# Minibinder substitutions against pyocin activator protein PrtN

The target was the pyocin activator protein PrtN from Comamonadaceae.

Target sequence: MSILTQMVLIEKHGLRVDLEGLAKILDTTPPNLRRRISEQTLQIPTYVDGGKRWADIRDVAEYLDARRAEARQMHAHGARGLEVV

Starting binder sequence: DFFLSEEDRERRRRRRERRELHALAPRYFPQVVAQVPGAIAAGRARGASRRSTRRYVLFLIEQFLRFLRRVAAA

Folding the sequences together gives this model.
Amino acid sequence: MSILTQMVLIEKHGLRVDLEGLAKILDTTPPNLRRRISEQTLQIPTYVDGGKRWADIRDVAEYLDARRAEARQMHAHGARGLEVV
Amino acid sequence: DFFLSEEDRERRRRRRERRELHALAPRYFPQVVAQVPGAIAAGRARGASRRSTRRYVLFLIEQFLRFLRRVAAA
Repeated sequence: MSILTQMVLIEKHGLRVDLEGLAKILDTTPPNLRRRISEQTLQIPTYVDGGKRWADIRDVAEYLDARRAEARQMHAHGARGLEVV
Repeated sequence: DFFLSEEDRERRRRRRERRELHALAPRYFPQVVAQVPGAIAAGRARGASRRSTRRYVLFLIEQFLRFLRRVAAA
């Protein structure tokens, strides 16, 4: 599924996004992202180029696929009952 | 002039992006082709209807065509 996510996001955003674009994709704010980067809690690699911070859109796609997979795993465990270990 | 330098930097960034996009399309095409049989097999394994499976395959192809248009416009 990662290739589909990559193609969709590249079509919409190009190959990289700045923090404003990333905030829109993740439904959050640039200050929140800067805080998470400072705390090393953002699980998307970022880098500085031209005085701006960027993320490669393919790394964004990978993150979204991982969140989807985690959510699907939690849903399946919850649907089987309250005995999830 | 600082203003003109920023235009040159932006043009250089756009050329690099275009080259990278053009390099991605040949890598993605065989992967998309391979996903069609996989999507059909997965649909059959989970009991999905033929209509539902066909709709997903068409969606996949449509997204690849949109990606190719993005690449061509770069």

Every structure and binding outcome described here came from computation, not experiment.

## L60Y and F64M

In the binder's second helix, L60 lay against target L4, and F64 against target M7. The L60Y/F64M candidate was predicted to bind far worse than the starting design, which remained the parent sequence. It could not be placed reliably on the target. Reshaping these hydrophobic contacts may have spoiled their fit, though neither substitution was isolated.

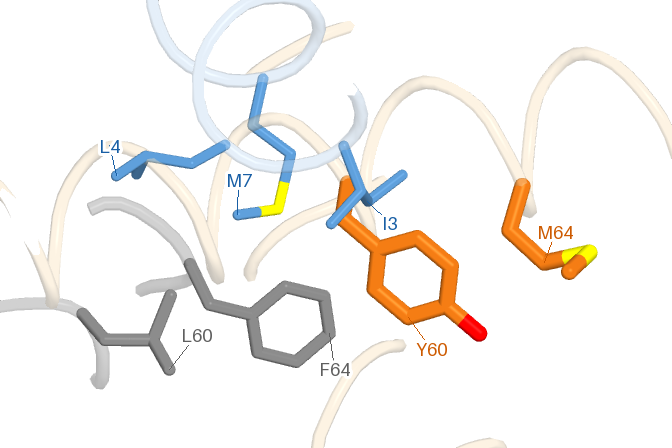
L60Y and F64M overlaid on the parent's pose, with old side chains gray, new ones orange and target I3, L4 and M7 blue. Dashes in these pictures mark polar contacts in a single prediction; some don't hold up in repeat predictions, and the text doesn't count them.

## Q31T and F67D

Binder Q31, in the first helix, touched target I3, while F67, in the second, touched target M7 and I10. Together, Q31T and F67D yielded a much looser predicted binder, with no dependable binding geometry. A charge facing hydrophobic side chains was a plausible cause, but Q31T may also have contributed.

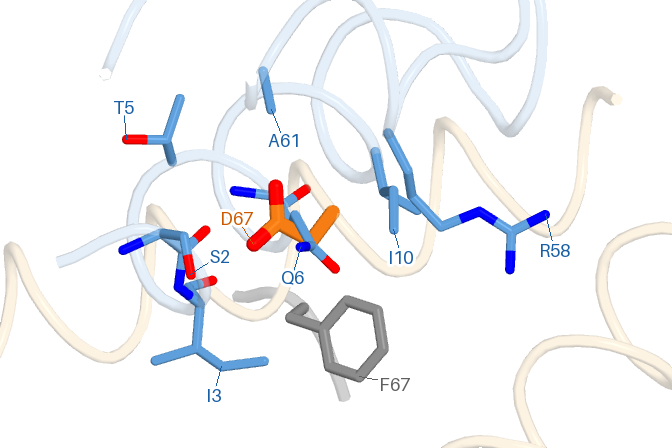
F67D overlaid on the parent's pose, near target Q6, I10 and R58.

## E20V

E20, in the binder's first helix, rested against target L15 and formed a salt bridge with target R58. With E20V, predicted affinity fell sharply. The candidate's placement was uncertain, possibly because valine could not supply the charge pairing.

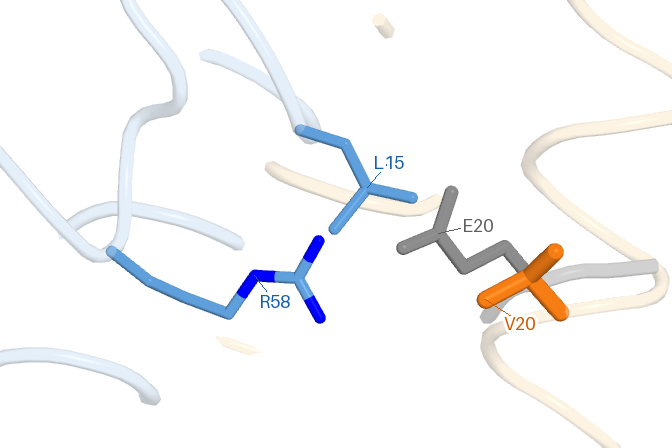
E20V overlaid on the parent's pose, beside target L15 and R58.

## R13A and I61L

Binder R13, in the first helix, sat near the similarly charged target R16, while I61, in the second, had no consistent target contact. The R13A/I61L candidate gained predicted affinity and became the parent sequence. A13 only grazed target R16, and L61 still lacked a steady contact. Relief of charge repulsion was the likeliest explanation, although an indirect effect of I61L could not be excluded.

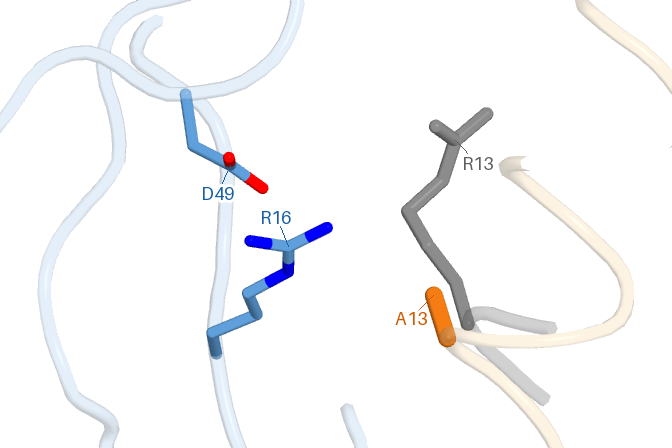
R13A with target R16 and D49.

## Y28S and F59N

Binder Y28, in the first helix, hydrogen-bonded to target Q6 and lay against Q6, M7 and I10. Binder F59, in the second, touched target L4. For Y28S with F59N, the computed verdict was strongly unfavorable. No reliable arrangement emerged, probably because small polar residues could not replace the aromatic surface at one or both positions.

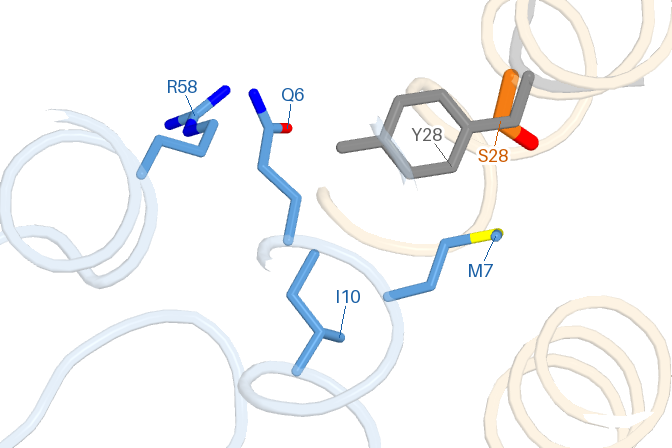
Y28S with target Q6, M7, I10 and R58.

## Q35R

Q35, in the binder's first helix, only brushed target I3. The Q35R candidate was predicted to bind far worse, and its position on the target was unresolved. So faint an original contact did not explain the loss.

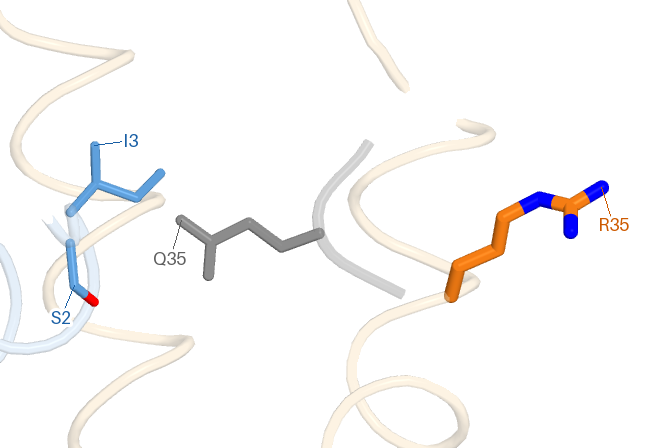
Q35R overlaid on the parent's pose, near target S2 and I3.

## Y56V

Y56, in the binder's second helix, leaned on target L4. Y56V yielded a much looser modelled binder, without a trustworthy placement. Valine may have been too short to reach that leucine, and its branching also suits helices poorly.

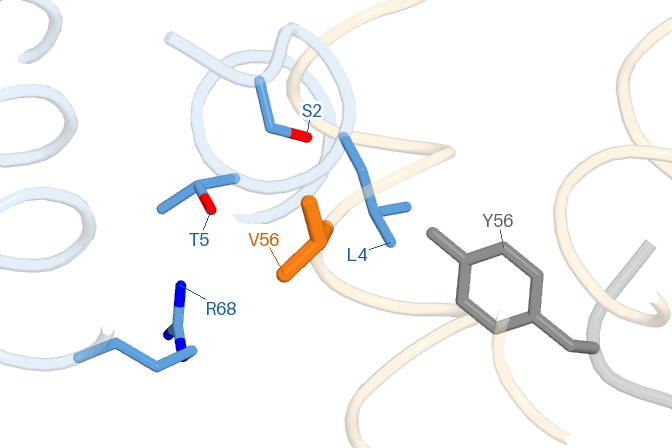
Y56V overlaid on the parent's pose, near target L4, T5 and R68.

## F67Y

Binder F67 lay against target M7 and I10. When F67Y added a hydroxyl to its ring, predicted affinity fell steeply. Y67 touched the same residues, so the contacts alone gave no explanation. Burying a polar group in a hydrophobic patch may have been costly.

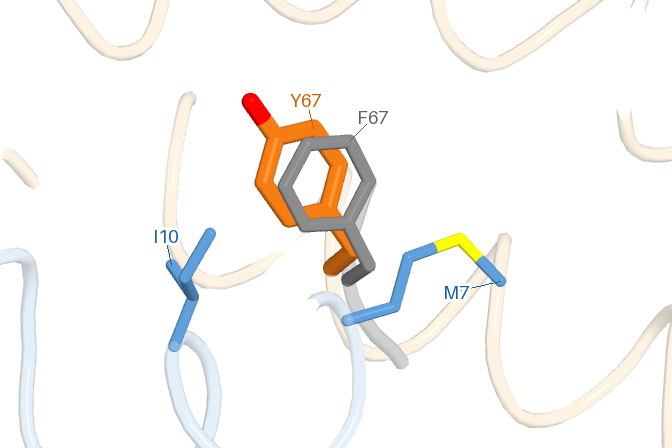
F67Y with target M7 and I10.

## Q63A

Q63, in the binder's second helix, contacted target L4 and V8. The Q63A candidate lost much of its predicted affinity and could not be positioned with confidence. This parent sequence may have depended on the reach of the longer side chain.

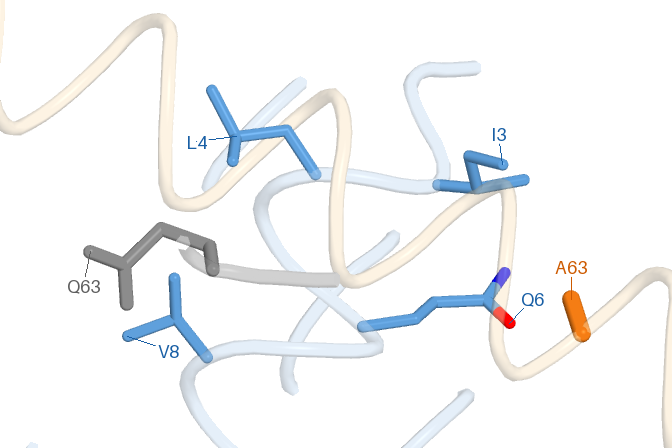
Q63A overlaid on the parent's pose, near target L4 and V8.

## L60T

Binder L60 met target L4, leucine against leucine. The predicted verdict on L60T was strongly unfavorable, and the binding geometry was uncertain. Smaller and more polar, threonine probably covered the target leucine poorly.

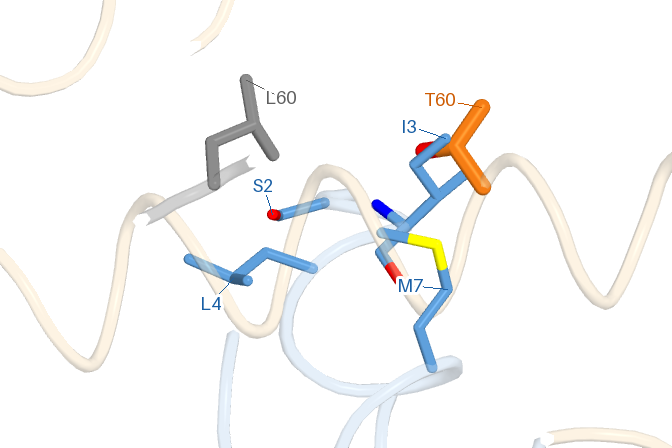
L60T overlaid on the parent's pose, near target I3, L4 and M7.

## Q31R

Binder Q31 rested on target I3. The Q31R candidate bound far worse in the prediction, with no well-defined placement. A longer, charged side chain may have been a poor neighbor for isoleucine.

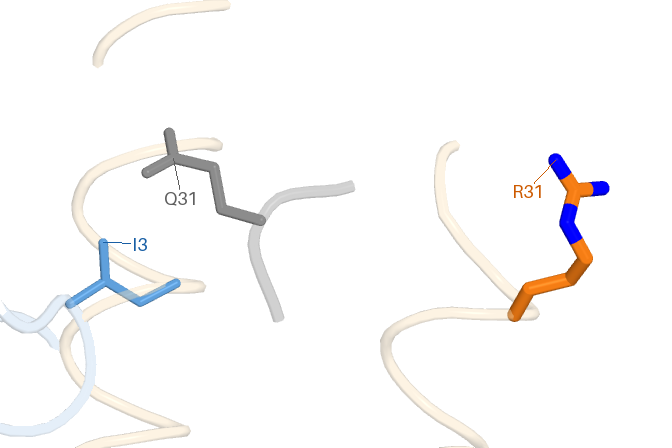
Q31R overlaid on the parent's pose, beside target I3.

## Y28F and F59T

Binder Y28 touched target Q6, M7 and I10 and hydrogen-bonded to Q6, while binder F59 met target L4. Applying Y28F and F59T yielded a far looser predicted binder. F28 kept its packing and also reached target I3, but the hydrogen bond was gone. T59 made no consistent contact, and binder Q63 newly touched target M7. Losing the hydrogen bond, the ring at 59, or both apparently outweighed the gains.

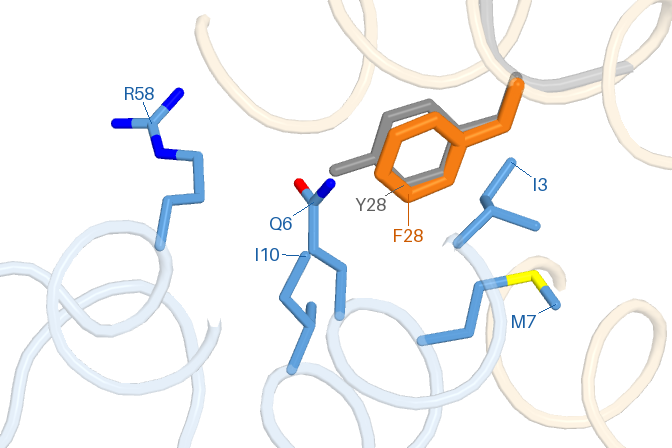
Y28F with target I3, Q6, M7 and I10.

## E20W

Binder E20 contacted target L15 and paired with target R58. With E20W, computed affinity dropped heavily, and no credible complex emerged. Tryptophan and valine differ greatly in size yet fared alike, which pointed to the missing negative charge.

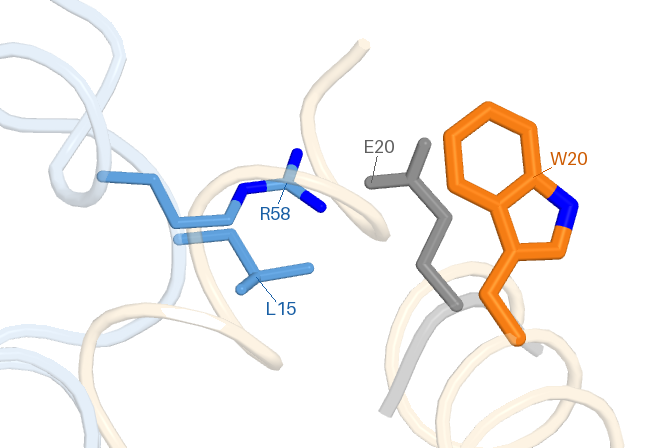
E20W overlaid on the parent's pose, beside target L15 and R58.

## F64V

Binder F64 pressed against target M7. The F64V candidate suffered a large loss of predicted affinity. V64 still touched target M7, but binder Y56 and F59 both lost contact with target L4. The large ring may therefore have helped seat the second helix.

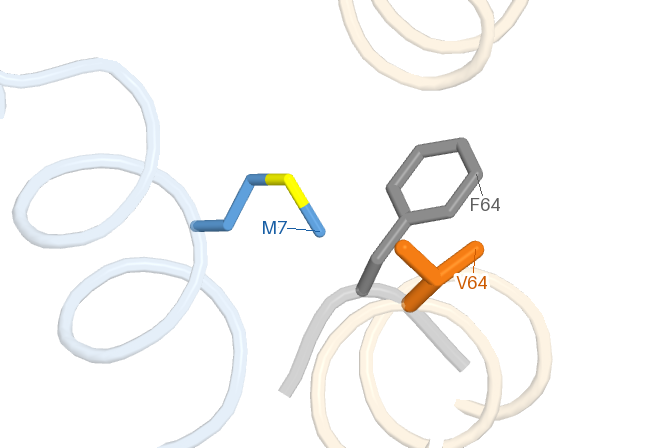
F64V with target M7.

## A13Y

Binder A13 made only glancing contact with target R16. For A13Y, the computed verdict was favorable, and the candidate became the parent sequence. Y13 now lay against target R16. An uncharged aromatic ring probably offered that arginine a broad surface without restoring the original repulsion.

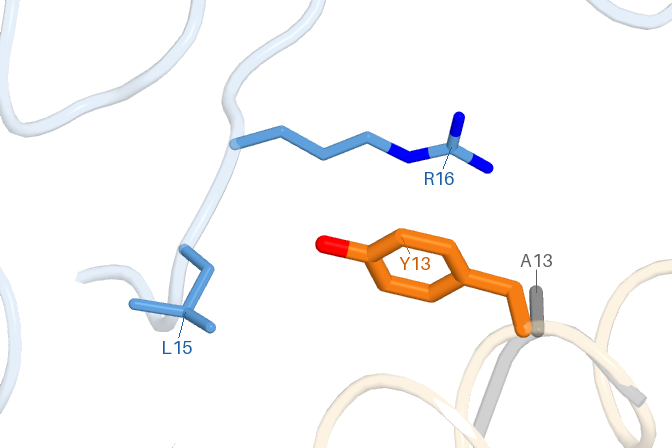
A13Y with target L15 and R16.

## A42R and Q63A

Binder A42, in the first helix, had no lasting target contact, while Q63 touched target L4 and V8. The A42R/Q63A candidate was predicted to bind about as well as the parent sequence, which was kept. R42 gained no steady contact, and A63 only skimmed target L4, M7 and V8. Q63A alone had been very costly earlier, so Y13 may have made the interface more tolerant, or A42R may have compensated.

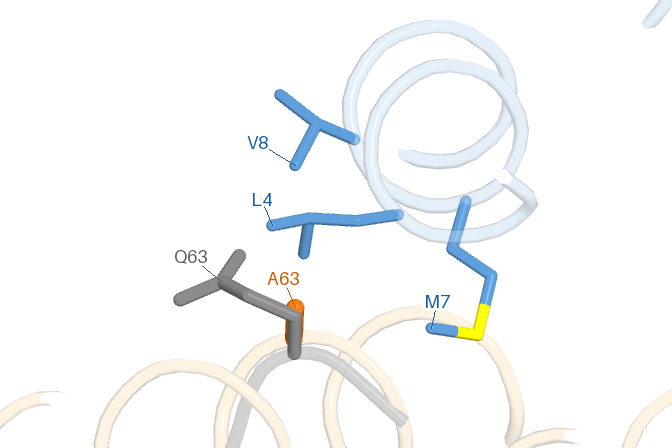
Q63A with target L4, M7 and V8.

## R70Q

R70, in the binder's second helix, lay against target E11. R70Q yielded a much looser predicted binder whose placement was unreliable. Removing a positive charge beside the glutamate was a likely cause, although no salt bridge had been modelled for that pair.

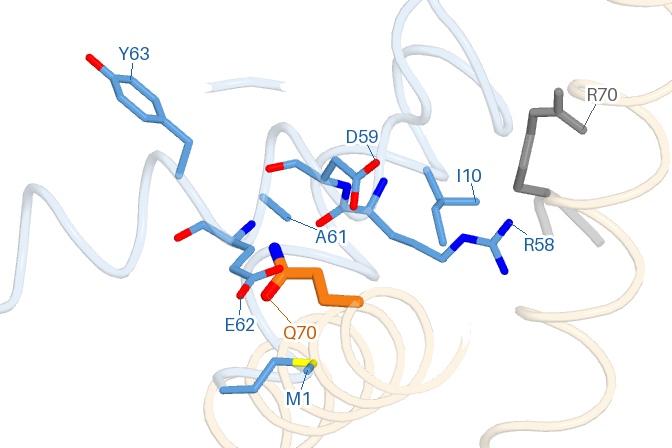
R70Q overlaid on the parent's pose, near target I10, R58, D59 and E62.

## V57I

V57, in the binder's second helix, made no regular contact with the target. With V57I, predicted affinity held steady, and the parent sequence was retained. I57 likewise had no regular contact, so its extra carbon probably mattered little.

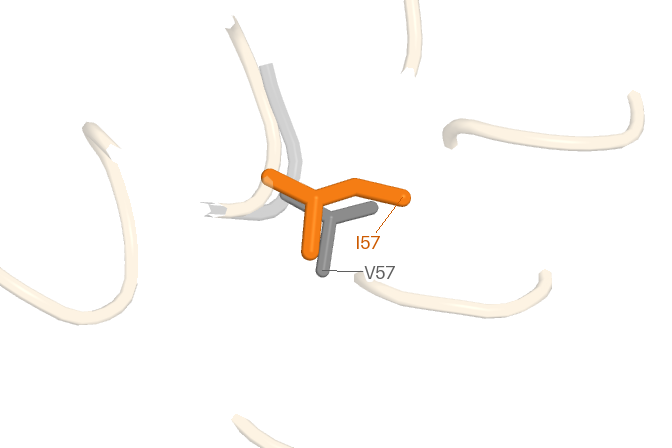
V57I, with no target residue near enough to be drawn.

## Q35L and Q63A

Binder Q35 grazed target I3, and binder Q63 contacted target L4 and V8. The Q35L/Q63A candidate roughly kept the predicted affinity of the parent sequence and was not carried forward. L35 still only brushed target I3, A63 lightly touched target L4, M7 and V8, and binder Y28 lost contact with target I10. Both candidates that tolerated Q63A carried Y13, suggesting support from that tyrosine, though each also had a second substitution.

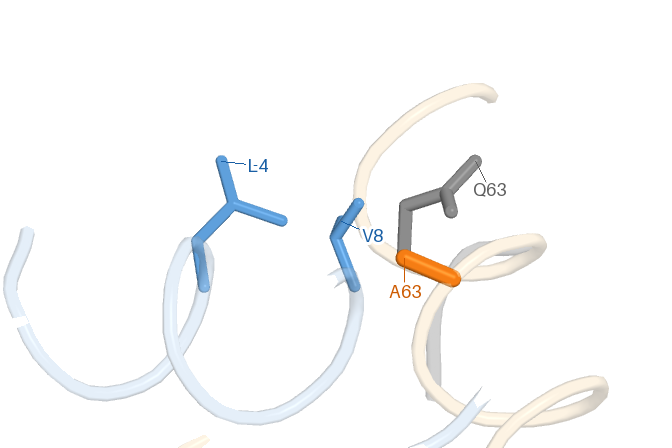
Q63A with target L4 and V8.

## R13Y and I61L

The best design carried R13Y, reached by way of alanine, and I61L. It was predicted to bind far better than the starting design, with a confidently modelled interface.

Final binder sequence: DFFLSEEDRERRYRRRERRELHALAPRYFPQVVAQVPGAIAAGRARGASRRSTRRYVLFLLEQFLRFLRRVAAA

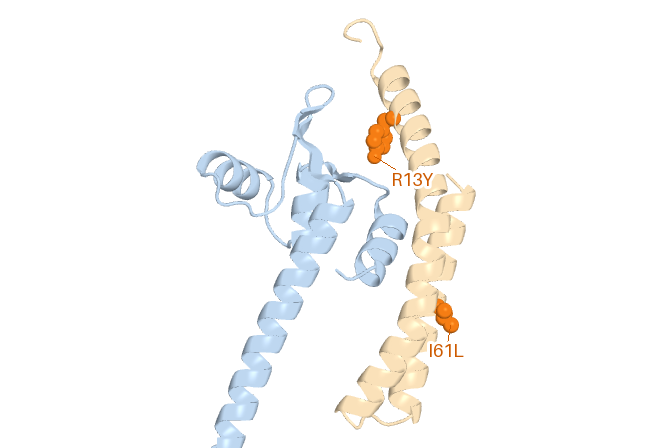
The final complex, with the target pale blue, the binder pale orange and the side chains changed by R13Y and I61L as orange spheres.

## What the predictions favored against PrtN

The predictions favored large hydrophobic side chains against the target's helical patch: binder Y56, F59 and L60 on target L4, F64 on target M7, and F67 on target M7 and I10. Binder Y28 covered target I3, M7 and I10 while hydrogen-bonding to Q6. Binder Q31, V32 and Q63 completed this surface, although alanine at 63 was tolerated in the later backgrounds.

Around the patch, the predictions favored complementary charges, with binder E20 paired to target R58 and binder R66 and R70 beside target E11, where R66 formed a salt bridge. Binder E17 and L21, never varied, held target L15 in its loop, with E17 hydrogen-bonding to the backbone. Opposite target R16, an uncharged aromatic residue at binder position 13 did best.

The changes to avoid, by these predictions, were removing the charge at binder position 20 or 70, shrinking the hydrophobic residues, adding polarity at 67, and placing arginine at 31, 35 or probably 13.